Binder design review: the HTH domain of YihL

The target is the GntR-type helix-turn-helix domain of YihL, an uncharacterized transcriptional regulator from Escherichia coli O157:H7.

Target sequence: QSTVENAKEKLDRWLKDGITTPGGKLPSERELGELLGIKRMTLRQALLNLEAESKIFRKDRKGWFVTQP

Starting minibinder, 80 residues: MSPAERAEAARLIARIRELVAEFRRAIEEGDLSGEQRREFEQKLRWYEGFLRTFAGELEPATLRKVVRRLEEYIEQVRAA

Computed backbone of the complex, before any changes:
């Protein structure tokens, strides 16, 4: 299993466990990397993959947010 | 992970639990604007979920960073 897949799995688990409410804000990319022990480039790719699955979305200048179901 | 690293991780997890409880108390006791309170409560929710989901899976180096981040947030609440 790739490093990106491992990172995506960790993020997906946290999303399912309710890191925030639907539509709520995630920690910054820097903070997520610190919390999960994930390198910046790996984290970025995992977040992009989750965005492609419509699980999260990015707001301009505001960061990443959980998609409302 | 070595036995020493497992023991350090266990101590750090216990410290993180203490800091999350302290962060909650600081938010409750702080003289925060409504917006400040909502922002800090969002951060608290992140760390409560983090403990629930991950704490037993992480290395001491990562856990030490989490400790420092929580200490910084508590300081910010108390300085507000």
């Amino acid at each position: 299993q790739s490093t990106v897949e491992n990172a995506k799995e960790k993020l997906d688990r946290w999303l399912k466990d309710g890191i925030t409410t639907p539509g709520g804000k995630l920690p910054s990319e820097r903070e997520l990397g610190e919390l999960l022990g994930i390198k910046r480039m790996t984290l970025r790719q995992a977040l992009l993959n989750l965005e492609a699955e419509s699980k999260i979305f990015r707001k301009d200048r505001k960061g990443w947010f959980v998609t409302q179901p | 992970m070595s036995p020493a690293e497992r023991a350090e991780a266990a101590r750090l997890i216990a410290r993180i639990r203490e800091l999350v409880a302290e962060f909650r108390r600081a938010i409750e006791e702080g003289d925060l604007s409504g917006e400040q309170r909502r922002e800090f409560e969002q951060k608290l929710r992140w760390y409560e979920g983090f403990l629930r989901t991950f704490a037993g899976e992480l290395e001491p180096a990562t856990l030490r960073k989490v400790v420092r981040r929580l200490e910084e947030y508590i300081e910010q609440v108390r300085a507000a």

Every structure and every shift in binding described here is a prediction, and none comes from measurement.

1. Y73K ranks worse than the starting design, which remains the baseline, meaning the best design so far. Tyr73, in binder helix 3, rests against the target's Glu31 and hydrogen-bonds to it. Lysine forms a salt bridge instead, and the binder's Tyr47 loses its own hydrogen bond to Glu31. The charge pair apparently does not make up for what the tyrosines provide.

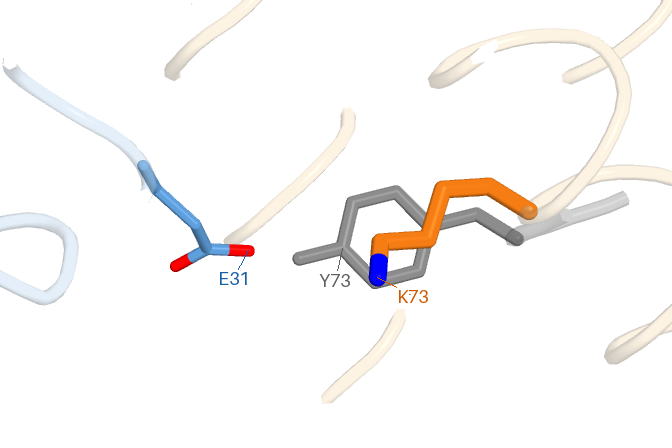
Y73K beside target Glu31, with the old side chain in gray, the new one in orange and the target residue in blue. Only one of the repeated predictions is pictured each time, with dashes for its possible hydrogen bonds; the text goes by what most predictions agree on, which may be fewer bonds.

2. R45G leaves predicted binding essentially unchanged and is not kept. Arg45, in binder helix 2, lies against the target's Ile19 and Thr20, while glycine only grazes Ile19. Those side-chain contacts seem dispensable, though a new hydrogen bond from binder Arg52 to the backbone of target Gly18 may compensate.

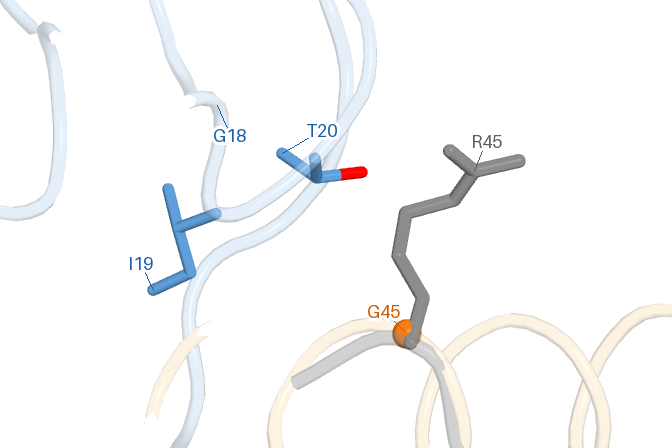
R45G with target Gly18, Ile19 and Thr20.

3. R52Y+F54Q, both in helix 2, is inferior by the score. Arg52 hydrogen-bonds to the backbone of target Asp17, whereas tyrosine finds no lasting partner. Phe54 contacts the target's Lys10, Arg13, Trp14 and Leu36, and glutamine trades that packing for a hydrogen bond to the Lys10 backbone. Either loss could be responsible.

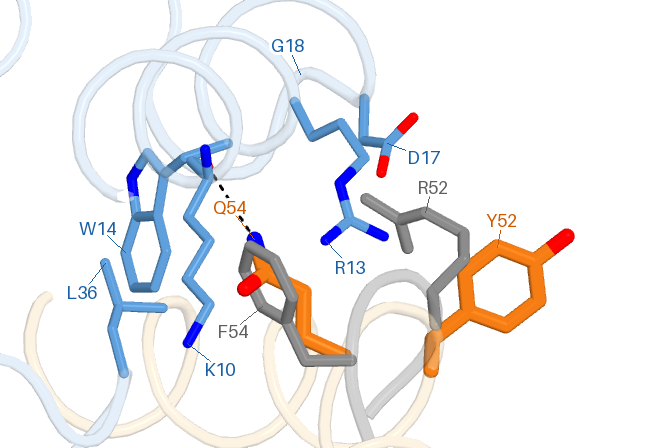
R52Y+F54Q with target Lys10, Arg13, Trp14, Asp17 and Leu36.

4. Q42M ranks about level with the baseline, which stays as it is. In helix 2, glutamine only brushes the target's Thr20 and Lys25. Methionine settles against Lys25, but the binder's Trp46 loses contact with target Ile19, so the gains and losses may cancel.

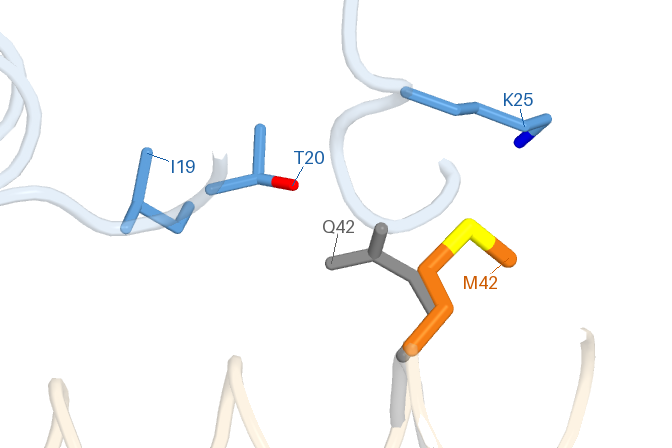
Q42M near target Ile19, Thr20 and Lys25.

5. F54A improves predicted binding and becomes the baseline. Alanine gives up the ring's broad contact and sits just within reach of the target's Leu35 and Leu36. Elsewhere, binder Trp46 replaces Phe50 against target Trp14, and binder Thr62 and Lys65 meet target Glu34. Removing the bulky ring may let the helices seat better, which would explain why a side chain with extensive contacts is worth losing.

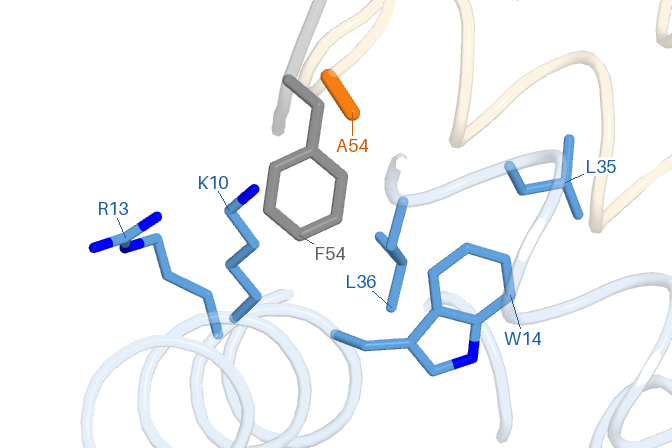
F54A among target Lys10, Arg13, Trp14, Leu35 and Leu36.

6. With R69T, predicted binding is about the same, and arginine stays. Arg69, in binder helix 3, lies against target Glu31 and forms a salt bridge with Glu34, but also sits near the positive charge of target Arg30. Neutral threonine hydrogen-bonds to Arg30 and Glu34. Relief from repulsion plausibly offsets the lost salt bridge.

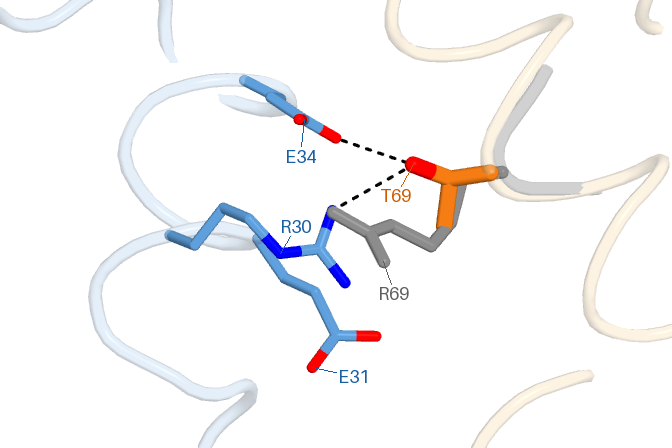
R69T with target Arg30, Glu31 and Glu34.

7. A54T+T62S scores on a par with the baseline and is not carried forward. Thr54 hydrogen-bonds to the backbone of target Leu35 and contacts Leu36. In helix 3, serine lacks the methyl group of Thr62 and largely loses its contact with target Glu34. The changes may offset each other, or each may matter little.

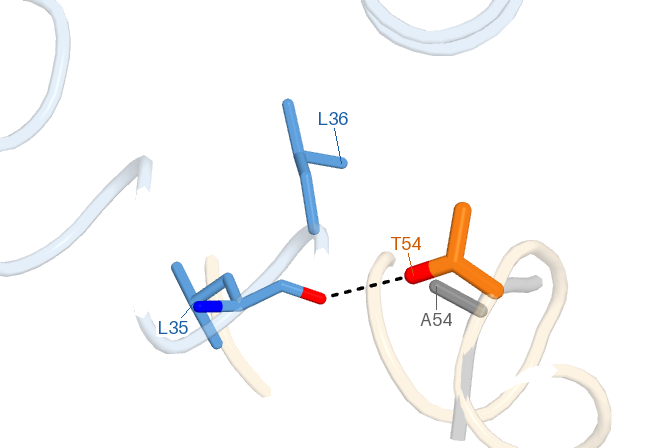
A54T beside target Leu35 and Leu36.

8. V66R+R69K sharply reduces predicted binding. In the baseline's helix 3, Val66 lightly touches the target's Glu34 and Leu35, and Arg69 pairs with Glu34. The variant cannot be placed reliably on the target, so its contacts offer no explanation, and neither change can be singled out.

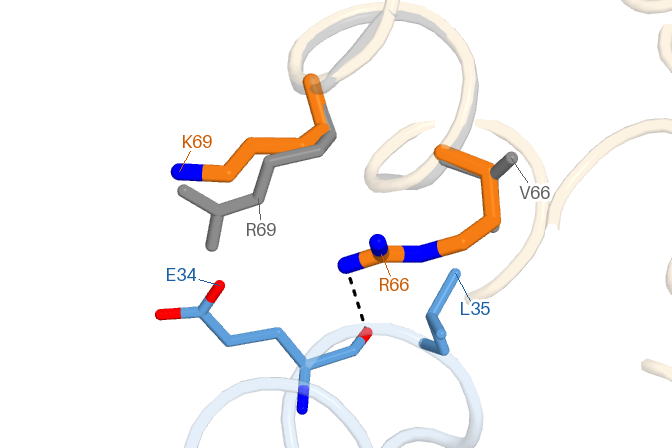
V66R+R69K near target Glu34 and Leu35, with the old binder superimposed on the new pose.

9. A54T+L58N ranks better, and both changes enter the baseline. Leu58, in a binder loop, only skims the target from Glu34 to Gly37. Asparagine instead hydrogen-bonds to target Lys10, which Thr54 also leans against. Binder Arg52 gains a salt bridge with target Asp17, and the backbone of binder Trp46 bonds to target Trp14. An amide is a reasonable partner for lysine, and Thr54 brings no gain in variant 7, but Asn58 is not tested alone, so the credit belongs to the pair.

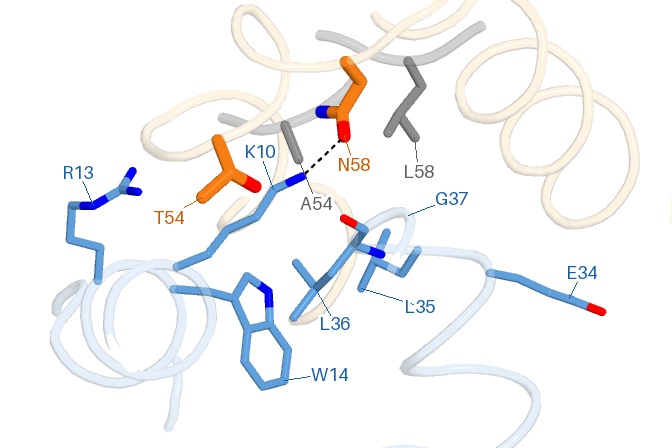
A54T+L58N with target Lys10, Arg13, Trp14 and Glu34 through Gly37.

10. W46V is far inferior by the score. From helix 2, Trp46 spans the target's Trp14, Leu26, Pro27 and Glu31, hydrogen-bonds to the Lys25 backbone, and bonds through its own backbone to Trp14. Valine touches target Trp14, Ile19 and Pro27 but makes neither bond. The site appears to need the indole's reach and hydrogen-bond donor, which a small hydrophobic group cannot supply.

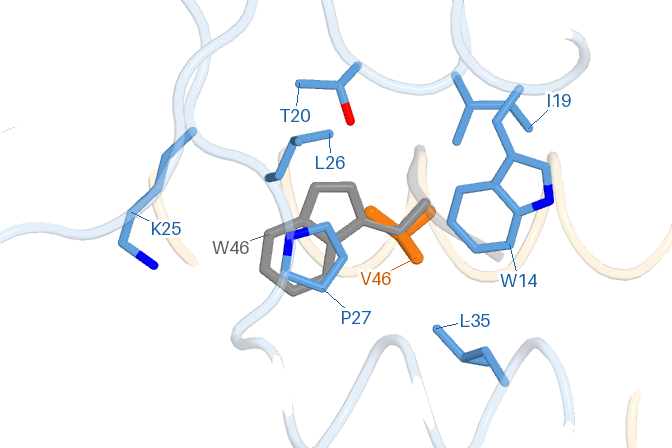
W46V among target Trp14, Ile19, Lys25, Leu26 and Pro27.

11. T54V makes no appreciable difference to predicted binding, so threonine is retained. The two side chains have nearly the same shape, and both rest against target Lys10. This suggests that the hydroxyl contributes little here.

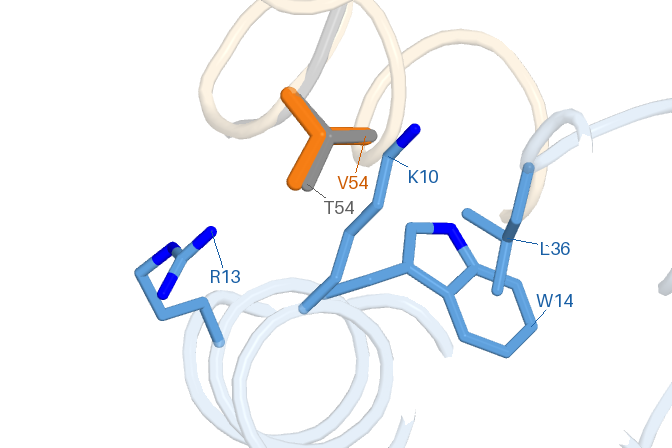
T54V with target Lys10, Arg13, Trp14 and Leu36.

12. T54W+R69H ranks worse. Tryptophan extends beyond target Lys10 to Arg13, Trp14, Ile19 and Leu36, while histidine replaces the salt bridge to target Glu34 with a hydrogen bond. Binder Trp46 loses its backbone bond to target Trp14 and its contact with Glu31. Bulk at position 54 may disturb the seating, as variant 5 suggests, but the histidine could also be the cause.

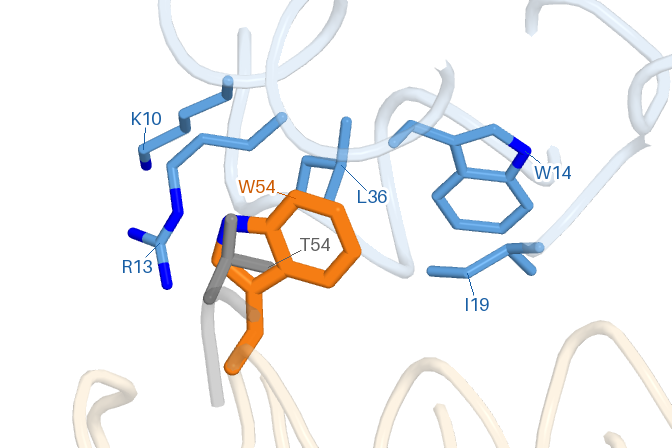
T54W with target Lys10, Arg13, Trp14, Ile19 and Leu36.

13. F50L+T62S is superior by the score and becomes the baseline. In helix 2, Leu50 contacts target Leu35 as phenylalanine does, while Ser62 loosens the contact that threonine makes with target Gly37. The gains lie elsewhere: binder Thr54 reaches target Arg13, binder Asn58 hydrogen-bonds to the backbone of target Leu35, and binder Lys65 meets target Glu34. Smaller side chains may allow a closer fit, though their separate contributions are unknown.

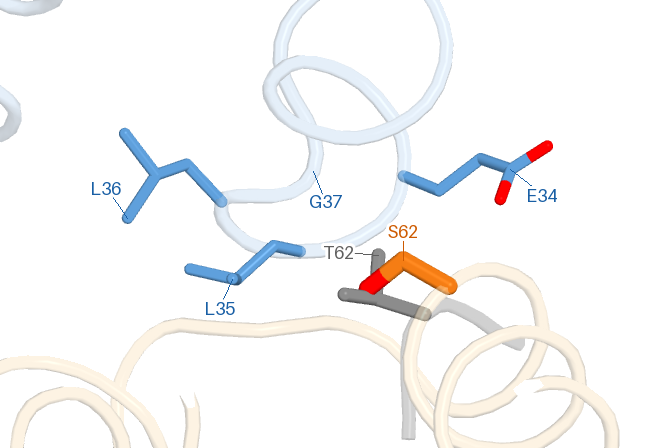
T62S near target Glu34, Leu35, Leu36 and Gly37.

14. Predicted binding is reduced by W46M+K65R. Methionine keeps contact with the target's Trp14 and Pro27 and reaches Leu35, but loses Leu26, Glu31 and the hydrogen bond to the Lys25 backbone. In helix 3, Arg65 hardly reaches target Glu34, which lysine lies against. Binder Tyr47 and Tyr73 also lose their hydrogen bonds to target Glu31. The result fits a preference for tryptophan at position 46 without isolating it.

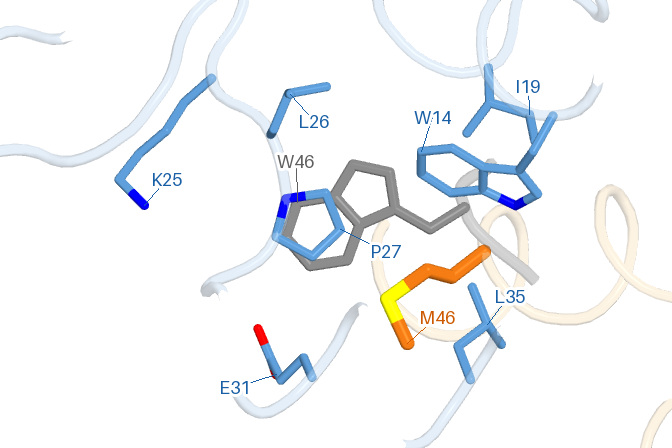
W46M among target Trp14, Lys25, Leu26, Pro27, Glu31 and Leu35.

15. Y47K+S62R ranks far worse. In helix 2, lysine keeps the tyrosine's contact with target Leu35 and turns its hydrogen bond with Glu31 into a salt bridge. Arg62 bonds to the backbone of target Gly37. Meanwhile, binder Trp46 loses its hydrogen bonds to target Trp14 and Lys25, a disturbance that may outweigh the new polar contacts. Either change could cause it.

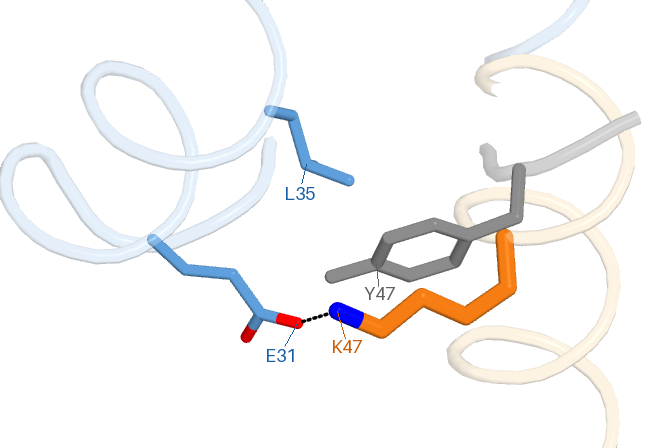
Y47K beside target Glu31 and Leu35.

16. T53D+N58L greatly reduces predicted binding. Thr53, in helix 2, nestles against the target's Arg13, Trp14 and Asp17. Aspartate loses that packing and puts a negative charge beside Asp17. Leucine at position 58 gives up the hydrogen bonds to target Lys10 and the Leu35 backbone, and binder Trp46 again loses its bonds to target Trp14 and Lys25. Repulsion and lost hydrogen bonding are both plausible causes.

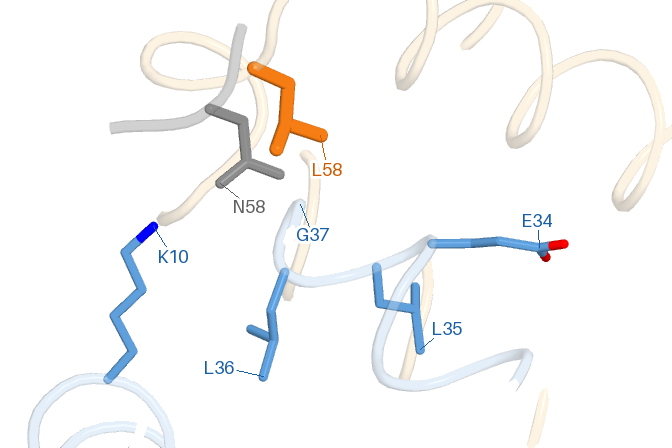
N58L with target Lys10 and Glu34 through Gly37.

The best design is variant 13, which carries F50L+F54T+L58N+T62S relative to the start. It ranks far better than the starting design, and its interface is predicted with confidence.

Final sequence: MSPAERAEAARLIARIRELVAEFRRAIEEGDLSGEQRREFEQKLRWYEGLLRTTAGENEPASLRKVVRRLEEYIEQVRAA

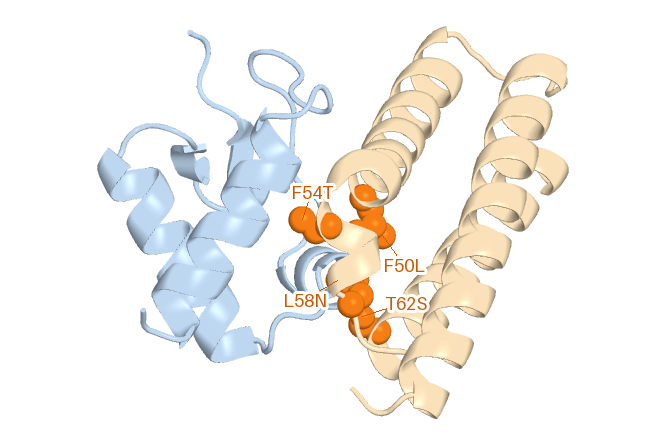
The final complex, with the target in pale blue, the binder in pale orange and the side chains that differ from the start as orange spheres.

The predictions favor a binder anchored by Trp46, lying across the target's Trp14, Leu26 and Pro27 and hydrogen-bonded to the Lys25 backbone. Around target Glu31 they favor tyrosines at binder positions 47 and 73, with the cleaner evidence for 73. A hydrophobic side chain at position 50 covers target Leu35, and binder Lys65 and Arg69 meet target Glu34, although threonine does about as well at 69.

Facing the target's Lys10, Arg13 and Trp14, the preference is for compact, neutral side chains: threonine at binder position 53 and threonine or valine at 54. The best design also has asparagine at 58, linking target Lys10 to the Leu35 backbone, and serine at 62. The evidence for positions 47, 50, 53, 58, 62 and 65 comes only from paired changes and is less certain. Positions 42 and 45 tolerate the replacements tried.

The predictions argue against replacing binder Trp46, placing a large aromatic ring at 54, or trading either tyrosine for lysine to gain a salt bridge. They also counsel caution over an acidic side chain beside target Asp17 and over the V66R+R69K combination.